The starting design is a 68-residue minibinder with two helices and two strands, set against a phage head morphogenesis domain-containing protein.

Target sequence: MDVLYGLTKDFVFKEAVAFLKGKRTLTSEEYKMLSDESRAKAFTVSGYTSLEVLQEFLDCLTKAAEEGTTKEQFREDMNRFLEEHGYEGINPWKCDNIFRTNMQTALNAGHYKSMTDETTMKLRPYWRYRTAGDGHVRESHAVMEGRVYRADDPIWDVWYPPNGFRCRCMVVSLSKKQVERMGLHVETEAPYDVDYSTGEILTKFPDKGFSNNPAKTVWKPDMTNISPELRKMFRERKQPEDGETK

Starting binder: MFKLSKKQAKIALKQAIKVGEEDGNDPDKEGVREAIVPMPEEGMPLAPEIKMSLKEAKKELKEFKKED

In silico complex, binder last:
Amino acid sequence: MDVLYGLTKDFVFKEAVAFLKGKRTLTSEEYKMLSDESRAKAFTVSGYTSLEVLQEFLDCLTKAAEEGTTKEQFREDMNRFLEEHGYEGINPWKCDNIFRTNMQTALNAGHYKSMTDETTMKLRPYWRYRTAGDGHVRESHAVMEGRVYRADDPIWDVWYPPNGFRCRCMVVSLSKKQVERMGLHVETEAPYDVDYSTGEILTKFPDKGFSNNPAKTVWKPDMTNISPELRKMFRERKQPEDGETK
Amino acid sequence: MFKLSKKQAKIALKQAIKVGEEDGNDPDKEGVREAIVPMPEEGMPLAPEIKMSLKEAKKELKEFKKED
């Protein structure tokens, strides 16, 4: 038994794996028809229409989460599968993007579950946005670095990471004592710029498609605006179960 | 990826114990303590939360030190 991995694995990592396993694989076209909220429970990779291939991507990501396989091992596994099924190997930059974004989203979702349990919320009711701090941080995300909000602040419906592809941002929880000891200011407003020529308030947002909190959303696709062909496909496709009968 | 090395786990325990002591946590009751450890080479910073009593966390750290 590897004691080293048991300390935090059973909570944050277990929830991160459950987040990945709960995703529904869709083609990019089906994915585009979803609201941003429903997209948080869906998985797709551009350029692939085979649900078998899309599911293998998700299965390999899940394996990486469960077993701790590396990005390079993920790429090797995917390339083997793709080539066996008549596809070219995946572009390394695209593979890296898929791995990093999905793994970080899952980890942040598990961390969200950890920070929002009743005991944690009572003891640590302030959240602080943190970036990787390695000089690779985008200016649009740097605006959030070090900002502290209450854990129940609606900012976390928009700015809970990841907030872009390859975003290495996270949220940490703080006790009231830590906030006071560190002299931290608790924010109540979203970041913005002012256009001084017009006086207009220009609210800042995460990267396109990342202005939602995947850990909070539920699967509720809006079928009314989906084409008849796609609606038929949704009805005929069995949905992955969430590990339990509801 | 979702793994802590022995070194990272020890760092997480030390930081969590420090936070718990600074917050005045009851040593026998489960508390929530944050630790931020260096990320794996290609990963993002971890902020593992240690959900155990201070007494339990100190015992775990002692066991890691015996293996050194």

The binder's N-terminal loop lies on a hydrophobic patch that includes the target's Phe13, Phe99 and Met103. Its strands cover the surface around target His111 and Val172, and its first helix reaches target Lys177 and Arg181. All structures here are models, and computation, not measurement, decides whether a mutation strengthens, weakens or maintains binding. Each round alters the template, meaning the best design so far.

Round 1. What does Val32Ile + Ala47Glu, one mutation in each strand, do to the starting design?

Prediction: It ranks worse and is set aside. In the template, Val32 rests on target Thr120, Leu123 and Arg124, while Ala47 grazes target His111, Met170 and Val172. The variant cannot be placed reliably, so its contacts are unknown. A glutamate may fit poorly in alanine's space, but either mutation could be responsible.

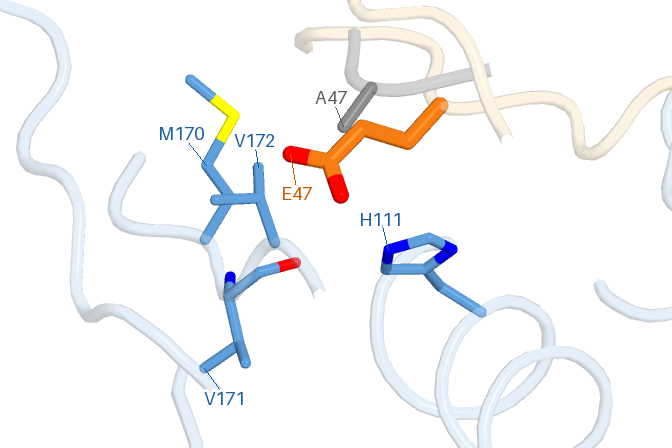
Ala47Glu beside target His111, Met170 and Val172, with the old side chain gray, the new one orange and target residues blue. Each close-up shows one of several predicted models, with close polar atoms joined by dashes; the text counts only contacts that most of the models share.

Round 2. How does Lys3Val + Arg33Tyr fare, in the N-terminal loop and first strand?

Prediction: It ranks better and becomes the template. Lys3 lies against target Tyr5, Glu67 and Gly68, whereas the valine meets the target's own Val3. Arg33 has no lasting partner, and the tyrosine only brushes target Arg124. The binder's first helix also gains packing against target Lys177 and Gln178. The binder may sit better overall, though neither mutation can be credited alone.

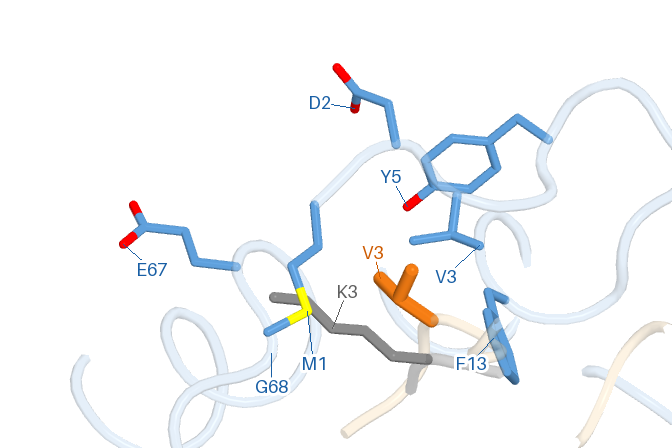
Lys3Val with target Val3, Tyr5, Glu67 and Gly68.

Round 3. What happens when Leu4Phe puts a ring in the same loop?

Prediction: It ranks about the same, and the template keeps Leu4. The leucine touches target Phe11 and Phe13. The phenylalanine touches target Leu7 and Phe11 and forms a backbone hydrogen bond with the latter. One set of hydrophobic contacts seems to stand in for another.

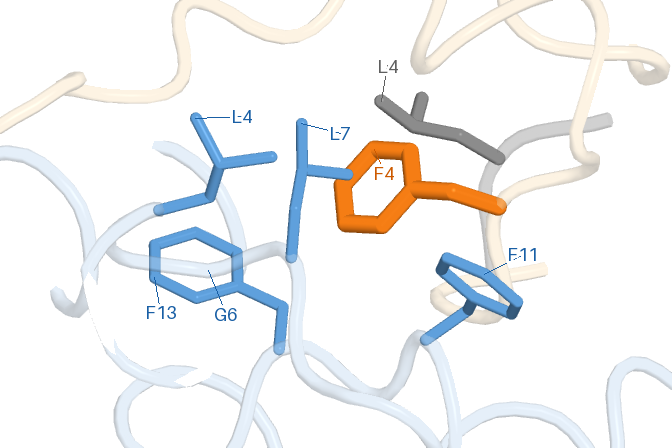
Leu4Phe among target Leu7, Phe11 and Phe13.

Round 4. Does Met1Asp + Val3Leu help or hurt at the N-terminus?

Prediction: The pair is expected to hurt and is dropped. Met1 lies on target Phe99 and Met103 and hydrogen-bonds to the backbone of target Ala64, while aspartate holds on to nothing. Binder position 3 shifts from target Val3 to Leu4, and binder Phe2 loses target Ala16, Ala106 and Leu107. A charge beside this greasy patch plausibly loosens the loop, although the leucine may contribute.

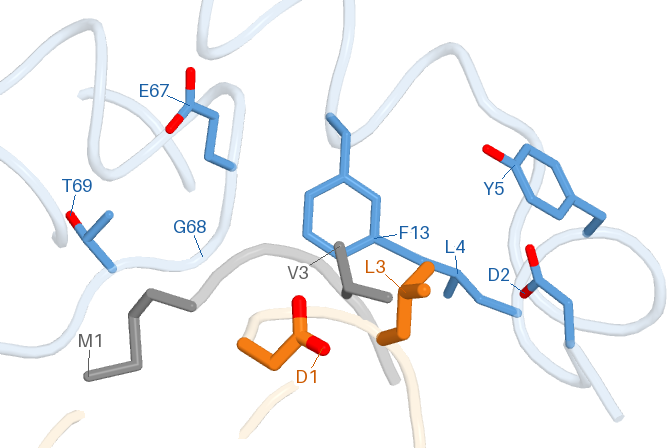
Met1Asp + Val3Leu with target Leu4, Tyr5, Phe13 and Gly68.

Round 5. Where does Val19Glu, in the first helix, stand against the template?

Prediction: It comes out ahead and is carried forward. Like the valine, the glutamate touches target Gln178, but it also forms a salt bridge with target Arg124. That charge pairing appears to outweigh the hydrogen bonds lost elsewhere, to target Ala64 and Ser175.

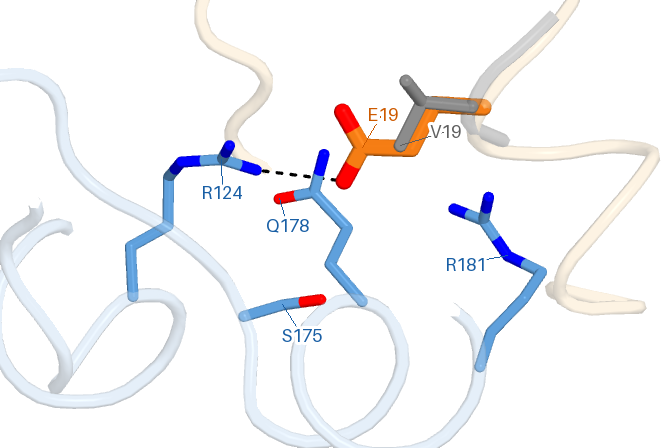
Val19Glu near target Arg124, Ser175, Gln178 and Arg181.

Round 6. What follows from Val32Met + Met44Asp, in the first strand and the loop after it?

Prediction: The variant scores far below the template, which stays. Met32 keeps valine's hold on target Arg124 but gives up Thr120 and Leu123. Asp44 exchanges methionine's packing against target Gln104 for salt bridges with target Arg100 and Arg168. Contacts with target Phe11, His111 and Lys177 also disappear elsewhere. The new charge pairs apparently cannot repay these losses.

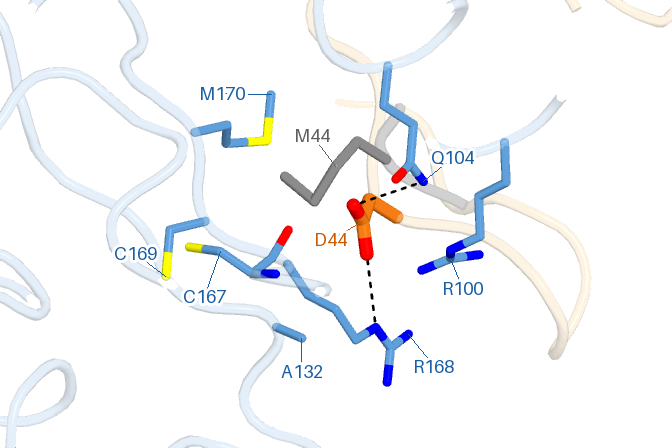
Met44Asp with target Arg100, Gln104 and Arg168.

Round 7. How does the loop between the strands respond to Glu42Phe?

Prediction: This mutation outperforms the template in silico and is kept. Glu42 only skims target Arg100, whereas the phenylalanine settles on target Met103 and Leu107, with a backbone hydrogen bond to target Gln104. The likely benefit is that a ring covers nonpolar surface that suits a carboxylate poorly.

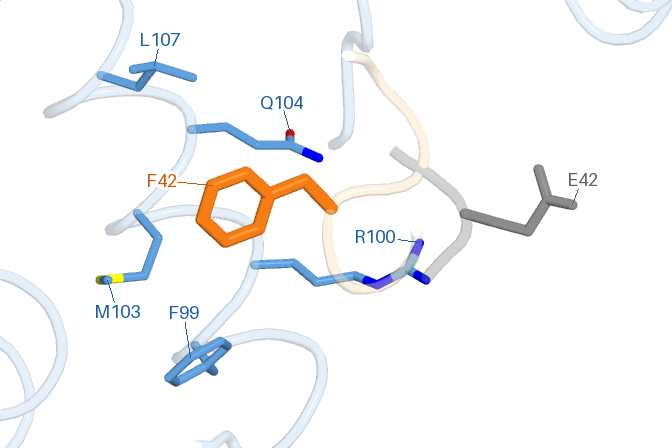
Glu42Phe with target Phe99, Met103, Gln104 and Leu107, the old binder laid onto the new pose.

Round 8. What is the effect of Phe2Ile in the N-terminal loop?

Prediction: The two designs come out roughly level, so Phe2 stays. Its ring lies against target Phe13, Ala65 and Met103, while isoleucine makes only glancing contact with target Ala65 through Gly68. New packing elsewhere, on target Leu7 and Thr8, may compensate, but the contacts do not clearly explain the tie.

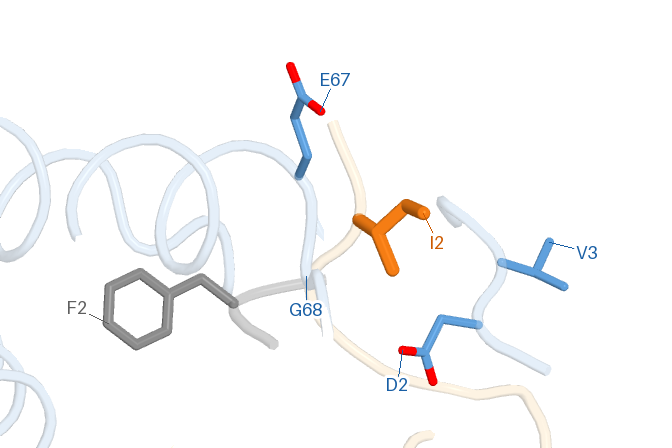
Phe2Ile with target Asp2, Val3, Glu67 and Gly68, the old binder overlaid on the new pose.

Round 9. How does Glu34Phe rank, in the first strand?

Prediction: It ranks far worse, and Glu34 remains. The glutamate hydrogen-bonds to target His111 and to both the side chain and backbone of target Ser173. Phenylalanine finds packing partners, including target Met115, Thr120 and Arg124, but its ring cannot make those bonds. Well-placed polar groups seem to matter more here than bulk.

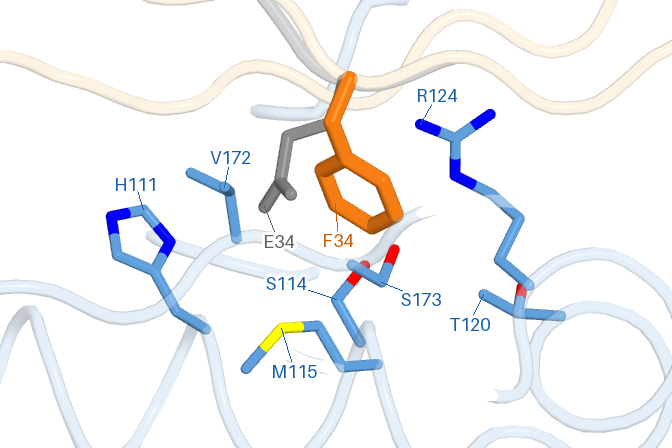
Glu34Phe amid target His111, Met115, Arg124 and Ser173.

Round 10. What does Met44Asp do by itself?

Prediction: It comes out far behind and is discarded. Methionine spans target Gln104 and Arg168, while aspartate engages only the arginine, with a salt bridge. Binder Phe42 also loses its hydrogen bond to target Gln104. This mutation is thus enough for a large drop without Val32Met, suggesting that the site favors a long nonpolar chain over a short charged one.

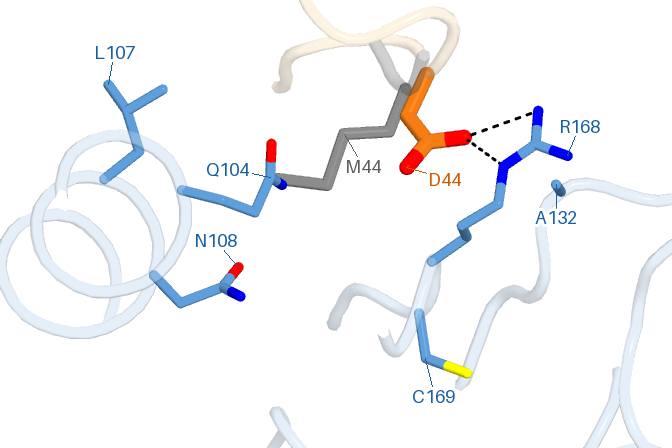
Met44Asp beside target Gln104, Leu107 and Arg168.

Round 11. What comes of Gly43Glu + Pro48Phe, in that loop and the second strand?

Prediction: The pair scores above the template and replaces it. Glu43 leans on target Arg168, which glycine hardly reaches. Pro48 has no stable contact, and Phe48 just grazes target His111. Next door, binder Glu49 gains a hydrogen bond to that histidine and packing on target Met115, while binder Phe42, Leu46 and Ala47 give up contacts. The benefit may be partly indirect and cannot be assigned to either mutation.

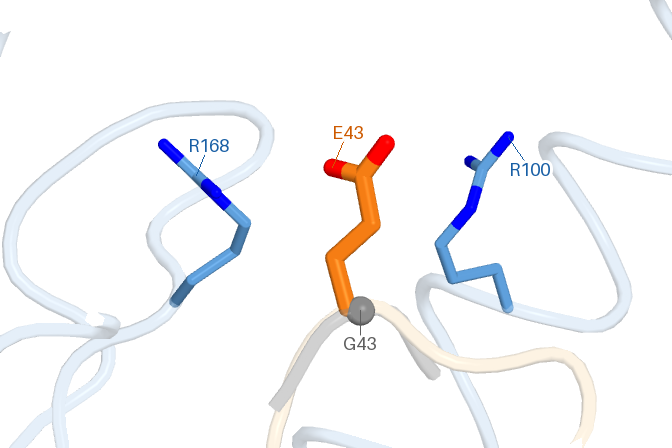
Gly43Glu with target Arg100 and Arg168.

Round 12. How does Lys6Gln + Phe48His compare, in the first helix and second strand?

Prediction: It underperforms in silico, leaving the template unchanged. Neither residue at binder position 6 steadily touches the target. His48 lies on target Phe11 rather than brushing His111, and binder Glu49 loses its links to target His111 and Met115. That loss may outweigh packing gained elsewhere, though an effect of Lys6Gln cannot be excluded.

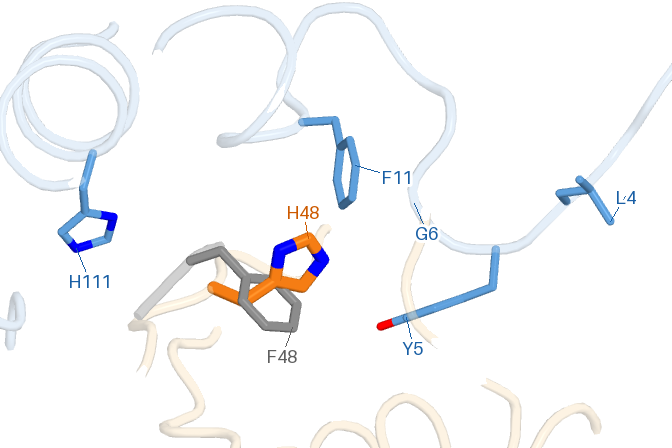
Phe48His with target Leu4, Phe11 and His111.

Round 13. What if both strands change through Glu34Phe + Glu49His?

Prediction: This is expected to hurt, and both glutamates stay. Phe34 rests against target His111, Met115 and Val172 without glutamate's hydrogen bonds. His49 bonds to target Ser114 and Ser173, where Glu49 bonds to target His111. The histidine may partly replace the lost polar contacts, but neither position now hydrogen-bonds to His111.

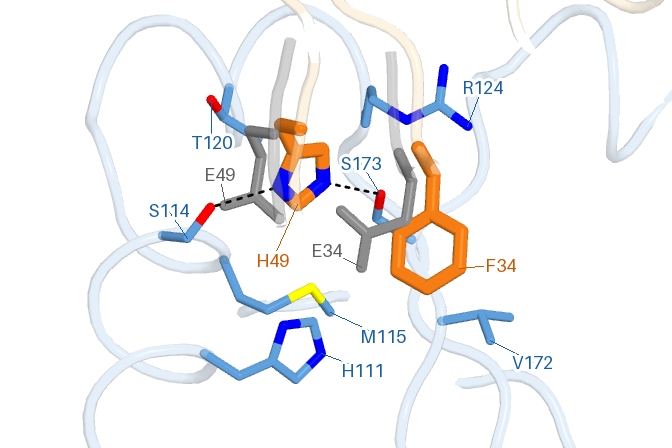
Glu34Phe + Glu49His with target His111, Ser114, Met115 and Ser173.

Round 14. Where does Phe48Met land, in the second strand?

Prediction: It scores about even with the template, which keeps Phe48. Both side chains touch target His111 only lightly, and methionine also skims target Phe11. Such faint contact fits a position that contributes little directly.

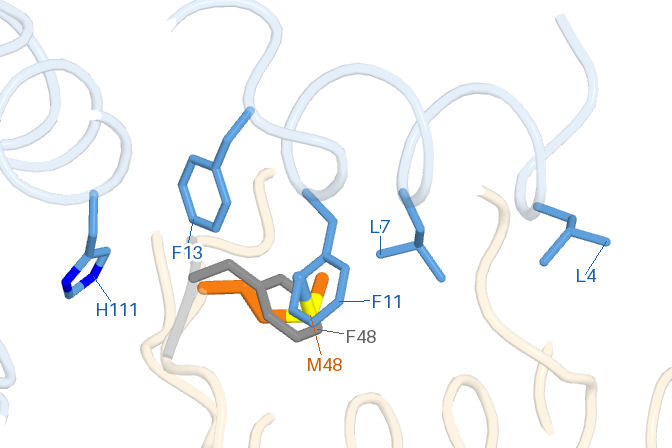
Phe48Met near target Phe11, Phe13 and His111.

Round 15. How does the first strand take Glu34Asp + Ile36Tyr?

Prediction: The variant ranks worse and is not kept. Asp34 retains the hydrogen bonds to target His111 and Ser173, and Tyr36 adds target Met170 to isoleucine's contact with Val172. The contacts do not explain the result. A shorter acid or a bulkier ring might introduce strain.

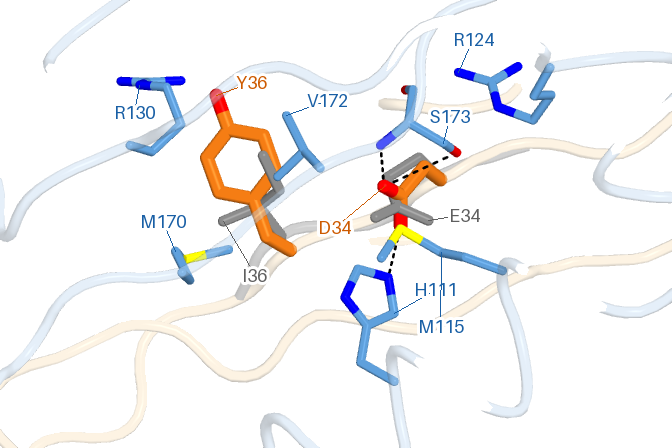
Glu34Asp + Ile36Tyr with target His111, Met170, Val172 and Ser173.

The best design overall is the template from round 11, carrying Lys3Val + Val19Glu + Arg33Tyr + Glu42Phe + Gly43Glu + Pro48Phe. It ranks far better than the start, and its interface is predicted with confidence.

Best binder: MFVLSKKQAKIALKQAIKEGEEDGNDPDKEGVYEAIVPMPEFEMPLAFEIKMSLKEAKKELKEFKKED

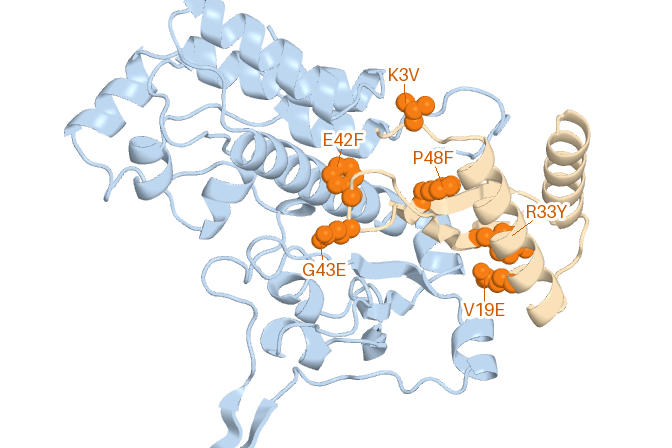
The whole final complex, with the target pale blue, the binder pale orange and side chains that differ from the start as orange spheres.

Against this target, the predictions favor nonpolar side chains over its Phe99, Met103 and Leu107, supplied by binder Met1, Phe2, Phe42 and Met44. Single mutations support the ring at 42 and the methionine at 44, while binder positions 2, 4 and 48 each tolerate another hydrophobic residue. Binder Val32 covers target Thr120 and Leu123, although it is never varied alone.

The predictions also favor glutamates with specific partners: binder Glu19 with target Arg124, and binder Glu34 with target His111 and Ser173. Binder Glu49 against target His111 and binder Glu43 against target Arg168 have less direct support.

They argue most strongly against phenylalanine at binder position 34 and aspartate at 44, even though these offer new packing or salt bridges. Acids at binder positions 1 and 47 are also suspect, but only on the evidence of paired mutations.